User: The target is Shigella flexneri DsbA: AQYEDGKQYTTLEKPVAGAPQVLEFFSFFCPHCYQFEEVLHISDNVKKKLPEGVKMTKYHVNFMGGDLGKDLTQAWAVAMALGVEDKVTVPLFEGVQKTQTIRSASDIRDVFINAGIKGEEYDAAWNSFVVKSLVAQQEKAAADVQLRGVPAMFVNGKYQLNPQGMDTSNMDVFVQQYADTVKYLSEEK

The starting minibinder is: RVLEDVEGTISVSERGRENIFYAYRDFIEEYLHLFGDNYILGMIEYDEDTNSVSSIIANGEYTYEVRLRIDDDGRLHYRVRKTRRN

Predicted complex (target, then binder):
């Protein structure tokens, strides 16, 4: 068969009820997540293949980068709450990995300010119950799938993408196959 | 089949000792030429208890399983296992 369990995807032993339709995990500390986002544009290419009504959810993880990694999870919750993910993703990746100028929660805040978010708005969101809830949602989602590594993508709480089983001879071929696999899984019952 | 299975120990920068992911980035950058022009950086796993990173890098011909650990003396232990893809 064109798509097989154990090839392009694996099936979770314990499906997660109520999981987001397409759920992606990443870390700003993860060089492989950087490649997925900035070089391969996996999220964008997957989105293009999915019906408009299928929601993609992208969560940050705590287990990379120590305390700063946890600060980044909270900052990502701020980005989600304010709807500014697209404004801060690149500068956060570059600030953590390329320039290495992000060394503290204050440095993270500066990225949001430079992207046009008002400081008082950022601070209010940072301290809000909405953001605390979003941090808890990210942590619970990772725990529910017993997440061990990133980047990772899950479909309907049942399937995990398995890029090792895909064609890795050419980046464009890989990205197309990855997106096609997500589309296939999103239609699977 | 395992075609190569190499290990070693190297010194790392102060930044790398503080955060193994900087050591990982430096390690991969030093050896990128071995992976060719078309490679996919797979999943990275981190084990907090052992302060270790496990990762997969693949091109059209080979899969590289990379393991890094920083020991109590601040030295980087690495293992790279190369296998042929189908």
């Amino acid at each position: 068969a064109q798509y097989e369990d154990g090839k392009q995807y694996t099936t979770l032993e314990k499906p997660v009820a109520g999981a987001p339709q397409v759920l992606e995990f990443f870390s700003f500390f993860c060089p492989h997540c950087y490649q997925f986002e900035e070089v391969l544009h996996i999220s964008d290419n997957v989105k293009k293949k999915l019906p408009e009504g299928v929601k993609m959810t992208k969560y940050h993880v705590n287990f990379m980068g120590g305390d700063l990694g946890k600060d980044l999870t909270q900052a990502w919750a701020v980005a989600m709450a304010l709807g500014v993910e697209d404004k801060v993703t690149v500068p956060l990746f570059e600030g953590v990995q390329k320039t290495q100028t992000i060394r503290s929660a204050s440095d993270i805040r500066d990225v949001f300010i430079n992207a046009g978010i008002k400081g008082e708005e950022y601070d209010a969101a940072w301290n809000s119950f909405v953001v605390k809830s979003l941090v808890a949602q990210q942590e619970k989602a990772a725990a529910d799938v017993q997440l061990r590594g990133v980047p990772a993508m899950f479909v309907n709480g049942k399937y995990q993408l398995n890029p090792q089983g895909m064609d890795t001879s050419n980046m464009d071929v890989f990205v197309q196959q990855y997106a096609d696999t997500v589309k296939y899984l999103s239609e699977e019952k | 089949r395992v075609l190569e299975d190499v290990e070693g120990t190297i010194s790392v920068s102060e930044r790398g000792r503080e955060n193994i992911f900087y050591a990982y980035r430096d390690f991969i950058e030093e050896y990128l030429h071995l992976f060719g022009d078309n490679y996919i950086l797979g999943m990275i796993e981190y084990d907090e208890d052992t302060n270790s990173v496990s990762s997969i890098i693949a091109n059209g011909e080979y899969t590289y399983e990379v393991r890094l650990r920083i020991d109590d003396d601040g030295r980087l232990h690495y293992r790279v296992r190369k296998t042929r893809r189908n």

Where do they meet?

Expert: The binder's second strand runs past target His32 and pairs with Val150's backbone. Its second helix lies against target Pro31 and Met64, its third strand against Gln164 and Thr168. All structures and outcomes here are computed, not measured.

User: Round one changes binder Ile44 to Met, Ile56 to Thr and Ala58 to Thr. Ile44 touches target Cys30, His32 and Met64; the others touch Gln164 and Thr168, respectively. How does this stack up against the starting baseline?

Expert: Roughly level in predicted binding, so the baseline stays. Met44 adds target Pro31, and the threonines hydrogen-bond to Gln164 and Thr168, perhaps merely replacing bonds to water.

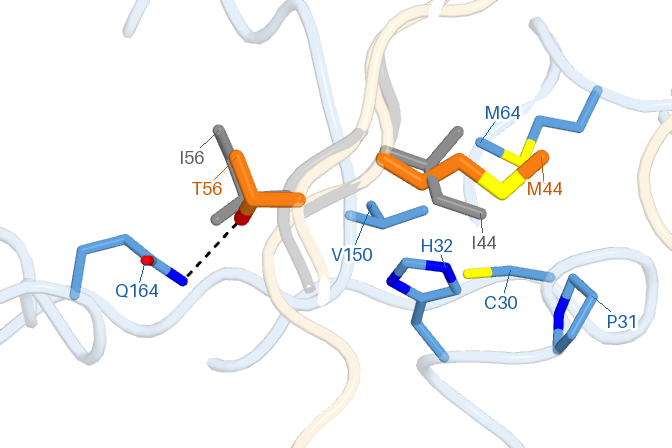
Ile44 to Met and Ile56 to Thr near target His32 and Gln164, with old side chains gray, new ones orange and target residues blue. Dashes in these pictures mark polar contacts in a single prediction; the text follows the consensus of the predictions, so the two can differ.

User: Do Ser54 to Asn, Ile56 to Val and Ala58 to Leu push affinity up or down? Ser54 has no steady partner; the others meet target Gln164 and Thr168.

Expert: Up, by prediction, making this the baseline. Leu58 spans target Pro163, Gln164 and Thr168, Val56 keeps Gln164, and Asn54 stays unengaged. Leucine's greater reach may help, though no replacement is isolated.

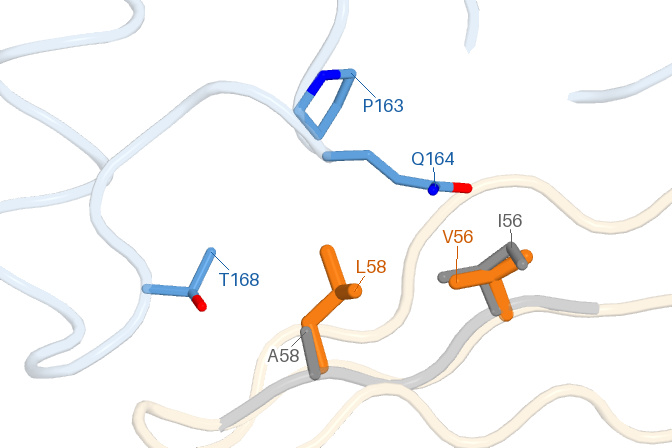
Ala58 to Leu and Ile56 to Val beside target Pro163, Gln164 and Thr168.

User: Binder Tyr24 contacts target Pro31 and His32, Ile40 a hydrophobic patch including Phe174, and Met43 Gly149 and Val150. Should I worry about Tyr24 to His, Ile40 to Tyr and Met43 to Phe?

Expert: Yes, predicted binding worsens greatly. His24 lacks tyrosine's hydrogen bond to target His32, Tyr40 loses Phe174, and Phe43 leaves methionine's partners. Any of these could contribute.

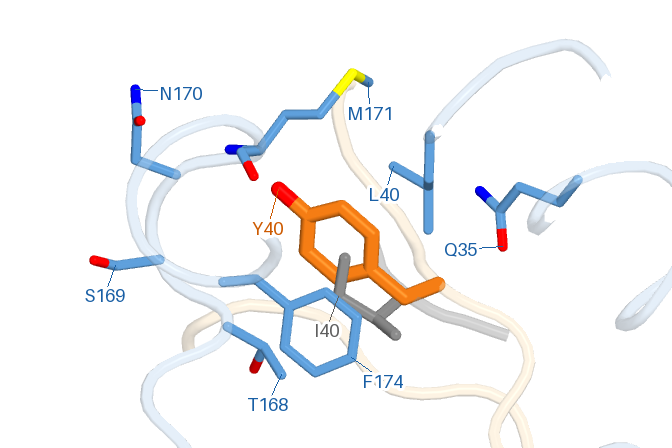
Ile40 to Tyr near target Leu40, Met171 and Phe174.

User: Is binding gained or reduced with Phe21 to Arg, Asp37 to Thr and Tyr46 to Phe? Phe21 touches target Met64, Asp37 grazes Met171, and Tyr46 meets Phe63.

Expert: Sharply reduced, the predictions say. Arg21 shifts to target Phe29 and Phe46 to Met64, while Thr37 still grazes Met171. Placing charge on hydrophobic surface, or removing tyrosine's hydroxyl, may be costly.

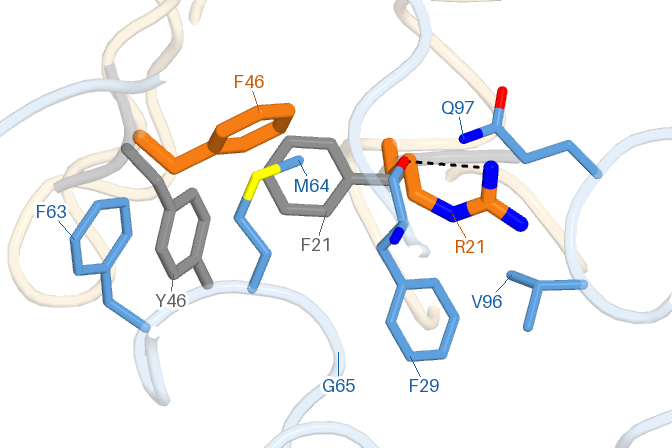
Phe21 to Arg and Tyr46 to Phe near target Phe29, Phe63 and Met64.

User: Sort Asn19 to Tyr, Tyr22 to Val and Ile40 to Leu: stronger, weaker or no change? The first two touch target Phe29, Tyr22 also Val96 and Gln100, and Ile40 the Phe174 patch.

Expert: No predicted change, so the baseline stands. Tyr19 adds target Gly65, Val22 only brushes Gln100, and binder Leu40 keeps most of the patch. Gains may offset losses.

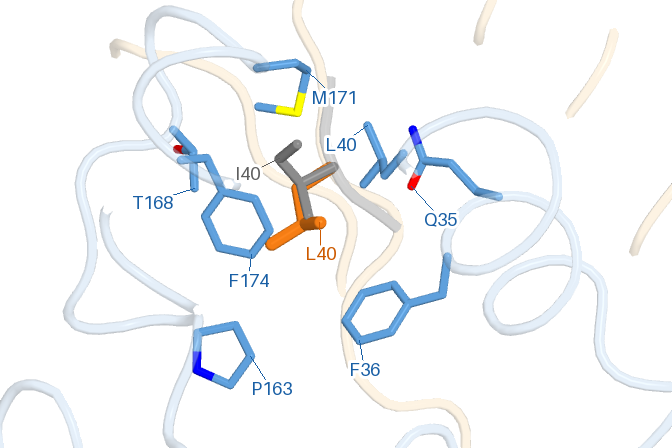
Ile40 to Leu near target Thr168, Met171 and Phe174.

User: Binder Ile44 sits against target Cys30, His32, Met64 and Val150; Asn59's backbone bonds to Thr168. With only Ile44 to Leu and Asn59 to Arg, would binding remain the same?

Expert: No, it is predicted to increase, and both enter the baseline. Leu44 stops packing against target Val150 but keeps their backbone bond, and Arg59 merely grazes Thr168. The contacts don't explain the gain.

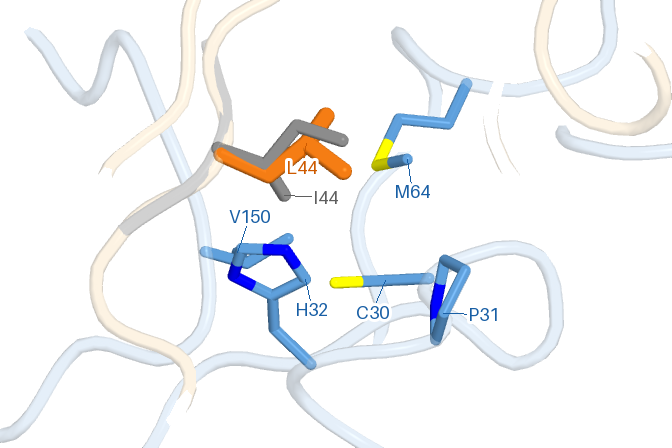
Ile44 to Leu among target Cys30, His32, Met64 and Val150.

User: How do Glu14 to Arg and Ile28 to Leu compare with the baseline? Neither original has a steady target contact.

Expert: Slightly ahead in predicted binding, and both carry forward. Arg14 remains unengaged, while Leu28 reaches target Pro31 from the second helix, possibly adding a little hydrophobic burial.

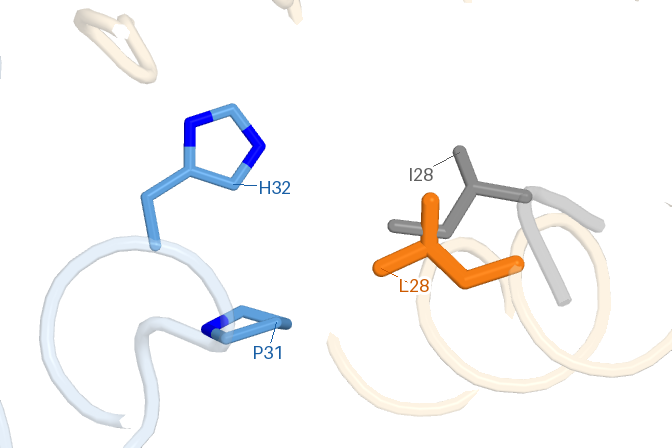
Ile28 to Leu beside target Pro31 and His32.

User: Binder Arg25 hydrogen-bonds to target Gln97's side chain and backbone, and Tyr46 rests on Phe63. Do Arg25 to His and Tyr46 to Val move affinity up or down?

Expert: Down, as modelled. His25 loses the side-chain bond, and Val46 trades target Phe63 for Met64. Both may be too short.

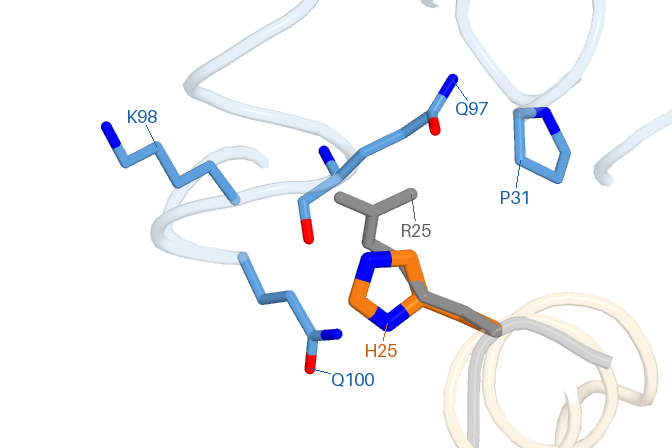
Arg25 to His near target Gln97.

User: Might Tyr39 to Pro and Leu41 to Gly wreck binding? Both backbones bond to target Gln35, and Leu41 lies against His32 and Gln35.

Expert: No, predicted binding holds about level; the baseline is unchanged. Both backbone bonds survive, suggesting they matter more than these side chains. Binder Tyr46 also loses target Phe63, so that contact may be dispensable.

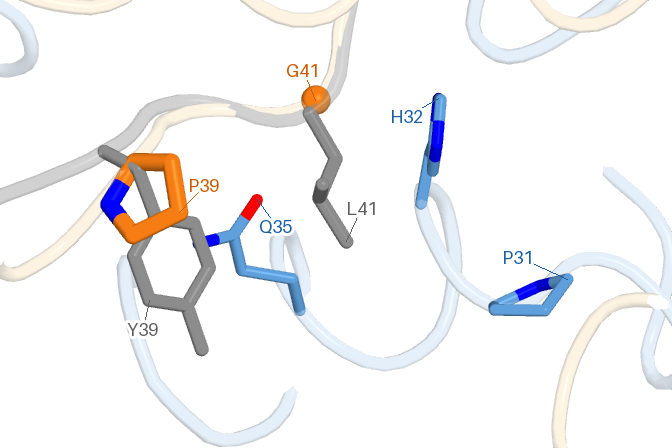
Leu41 to Gly and Tyr39 to Pro near target His32 and Gln35.

User: Is binding gained or reduced with Phe21 to Val and Asn38 to Asp? Phe21 covers target Met64 and Gly65; Asn38, in a loop, bonds to Met171's backbone.

Expert: Neither, by prediction, so they aren't adopted. Val21 touches target Phe29 and Met64, and Asp38 loses the bond. A smaller hydrophobic residue seems adequate at 21.

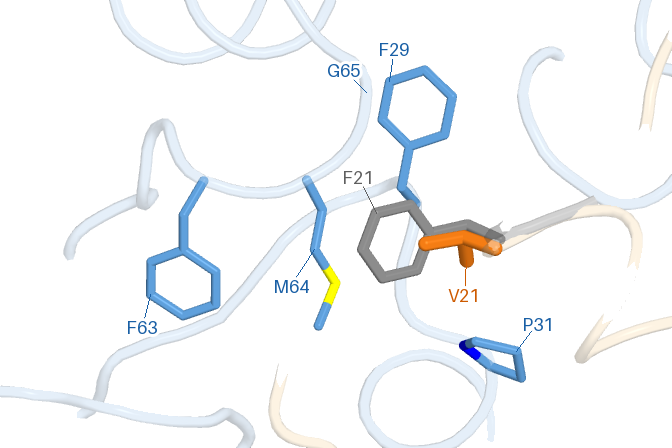
Phe21 to Val near target Phe29 and Met64.

User: Stronger, weaker or unchanged with Arg25 to Asn and Leu41 to Thr? Arg25 holds target Gln97, while Leu41 meets His32 and Gln35.

Expert: A weaker binder is predicted. Asn25 leaves target Gln97 for Pro31, although Thr41 adds a bond to Gln35. Losing arginine's reach is again a plausible cause.

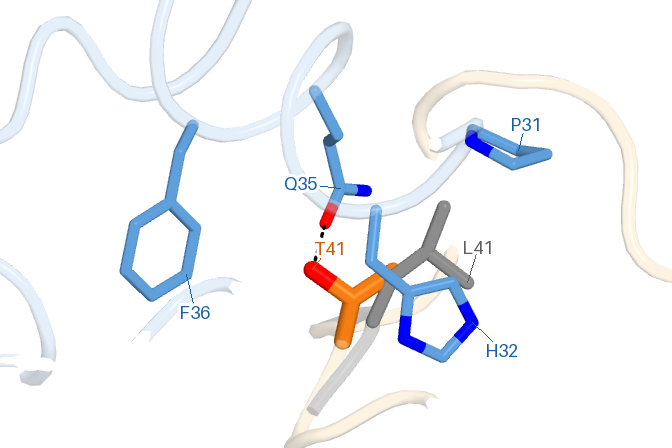
Leu41 to Thr beside target His32 and Gln35.

User: Binder Leu28 touches target Pro31, and Tyr46 touches Phe63. If Leu28 to Trp and Tyr46 to Met were the only differences, would binding hold steady?

Expert: No, computed binding falls steeply. Trp28 retains target Pro31, while Met46 only skims Phe63 and Arg148. Every round replacing Tyr46 so far suffers, suggesting tyrosine fits best, though tryptophan's bulk could contribute.

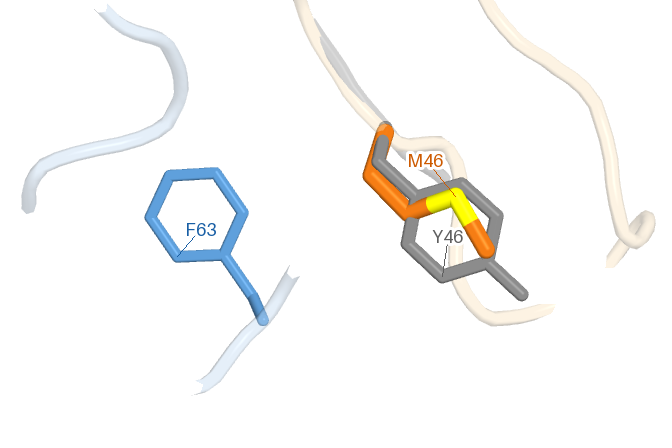
Tyr46 to Met beside target Phe63.

User: How do Leu44 to Ile, Ser55 to His and Thr63 to Ser stack up? Leu44 contacts target Cys30, His32 and Met64, Ser55 bonds to His32, and Thr63 brushes Gln164.

Expert: Far behind the baseline in predicted binding. His55 bonds to and presses against target His32, Ile44 loses His32, and Ser63 has no steady partner. Since earlier baselines carry Ile44, crowding by His55 may add to the cost.

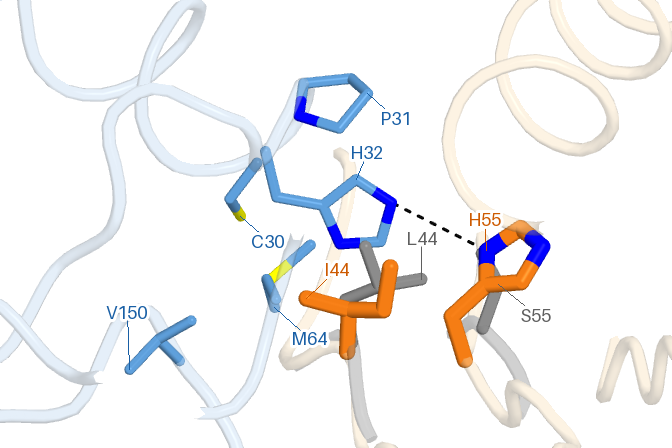
Leu44 to Ile and Ser55 to His around target His32 and Val150.

User: Do Asn19 to Trp and Leu41 to Gln raise or lower affinity? Asn19 grazes target Phe29 and Gly65; Leu41 meets His32 and Gln35.

Expert: They lower it, in the predictions. Trp19 finds no steady contact, and Gln41 moves to target Thr168 and Phe174. It loses the Gln35 backbone bond that even glycine keeps, which may explain the drop.

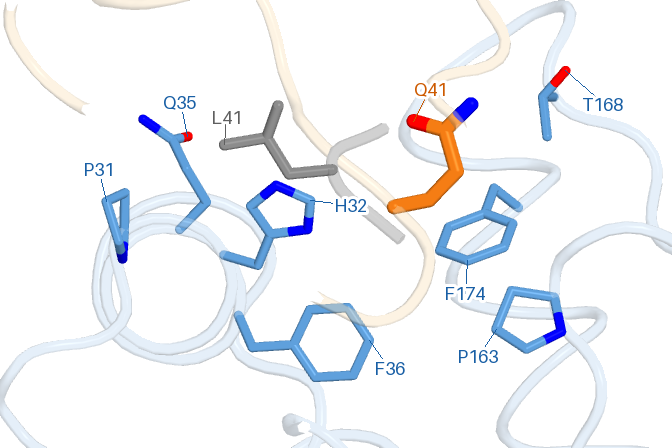
Leu41 to Gln near target Gln35, Thr168 and Phe174.

User: Should Phe21 to Tyr, Tyr39 to Pro and Met43 to Phe worry me? Phe21 covers target Met64 and Gly65, Tyr39 bonds to Gln35, and Met43 touches Gly149.

Expert: Yes, much weaker binding is expected. Tyr21 touches target Phe29 and Met64, Pro39 loses Gln35, and Phe43 moves to Gln164. Pro39 is tolerated in another round, whereas both Phe43 variants fare badly, so that ring may displace the strand.

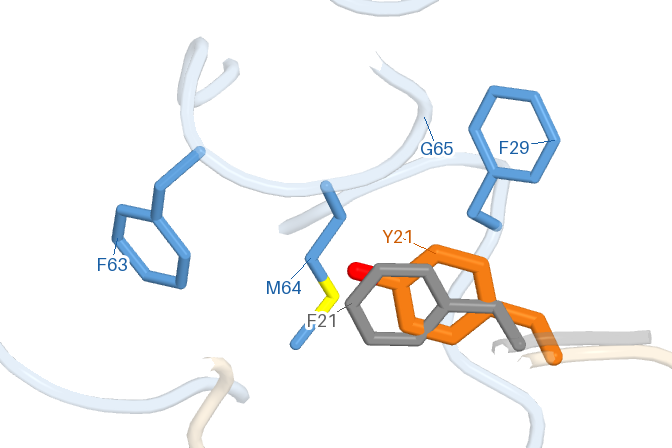
Phe21 to Tyr near target Phe29 and Met64.

User: Which design is best overall, and what does this target want?

Expert: The round-seven baseline, predicted to bind far better than the start, carries Arg14, Leu28, Leu44, Asn54, Val56, Leu58 and Arg59: RVLEDVEGTISVSRRGRENIFYAYRDFLEEYLHLFGDNYILGMLEYDEDTNSVNSVILRGEYTYEVRLRIDDDGRLHYRVRKTRRN

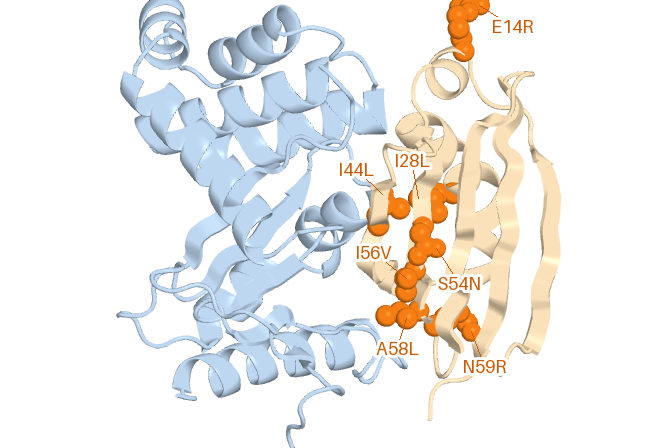
The final complex, with the target pale blue, the binder pale orange and changed side chains as orange spheres.

The predictions favor a binder strand whose backbone bonds to target Gln35, His32 and Val150, supported by aliphatic side chains: isoleucine or leucine at 40 against target Phe174, Leu44 against Cys30 and His32, Leu58 against Pro163, and perhaps Leu28 against Pro31. They also favor keeping binder Tyr24 and a small Ser55 by target His32, a long Arg25 for Gln97, a flexible Met43, Tyr46, and a hydrophobic residue at 21.

They disfavor variants with phenylalanine at binder position 43, histidine at 55, glutamine at 41, arginine at 21, shorter residues at 25 or replacements of Tyr46. Because replacements always come in groups, each individual preference remains an inference.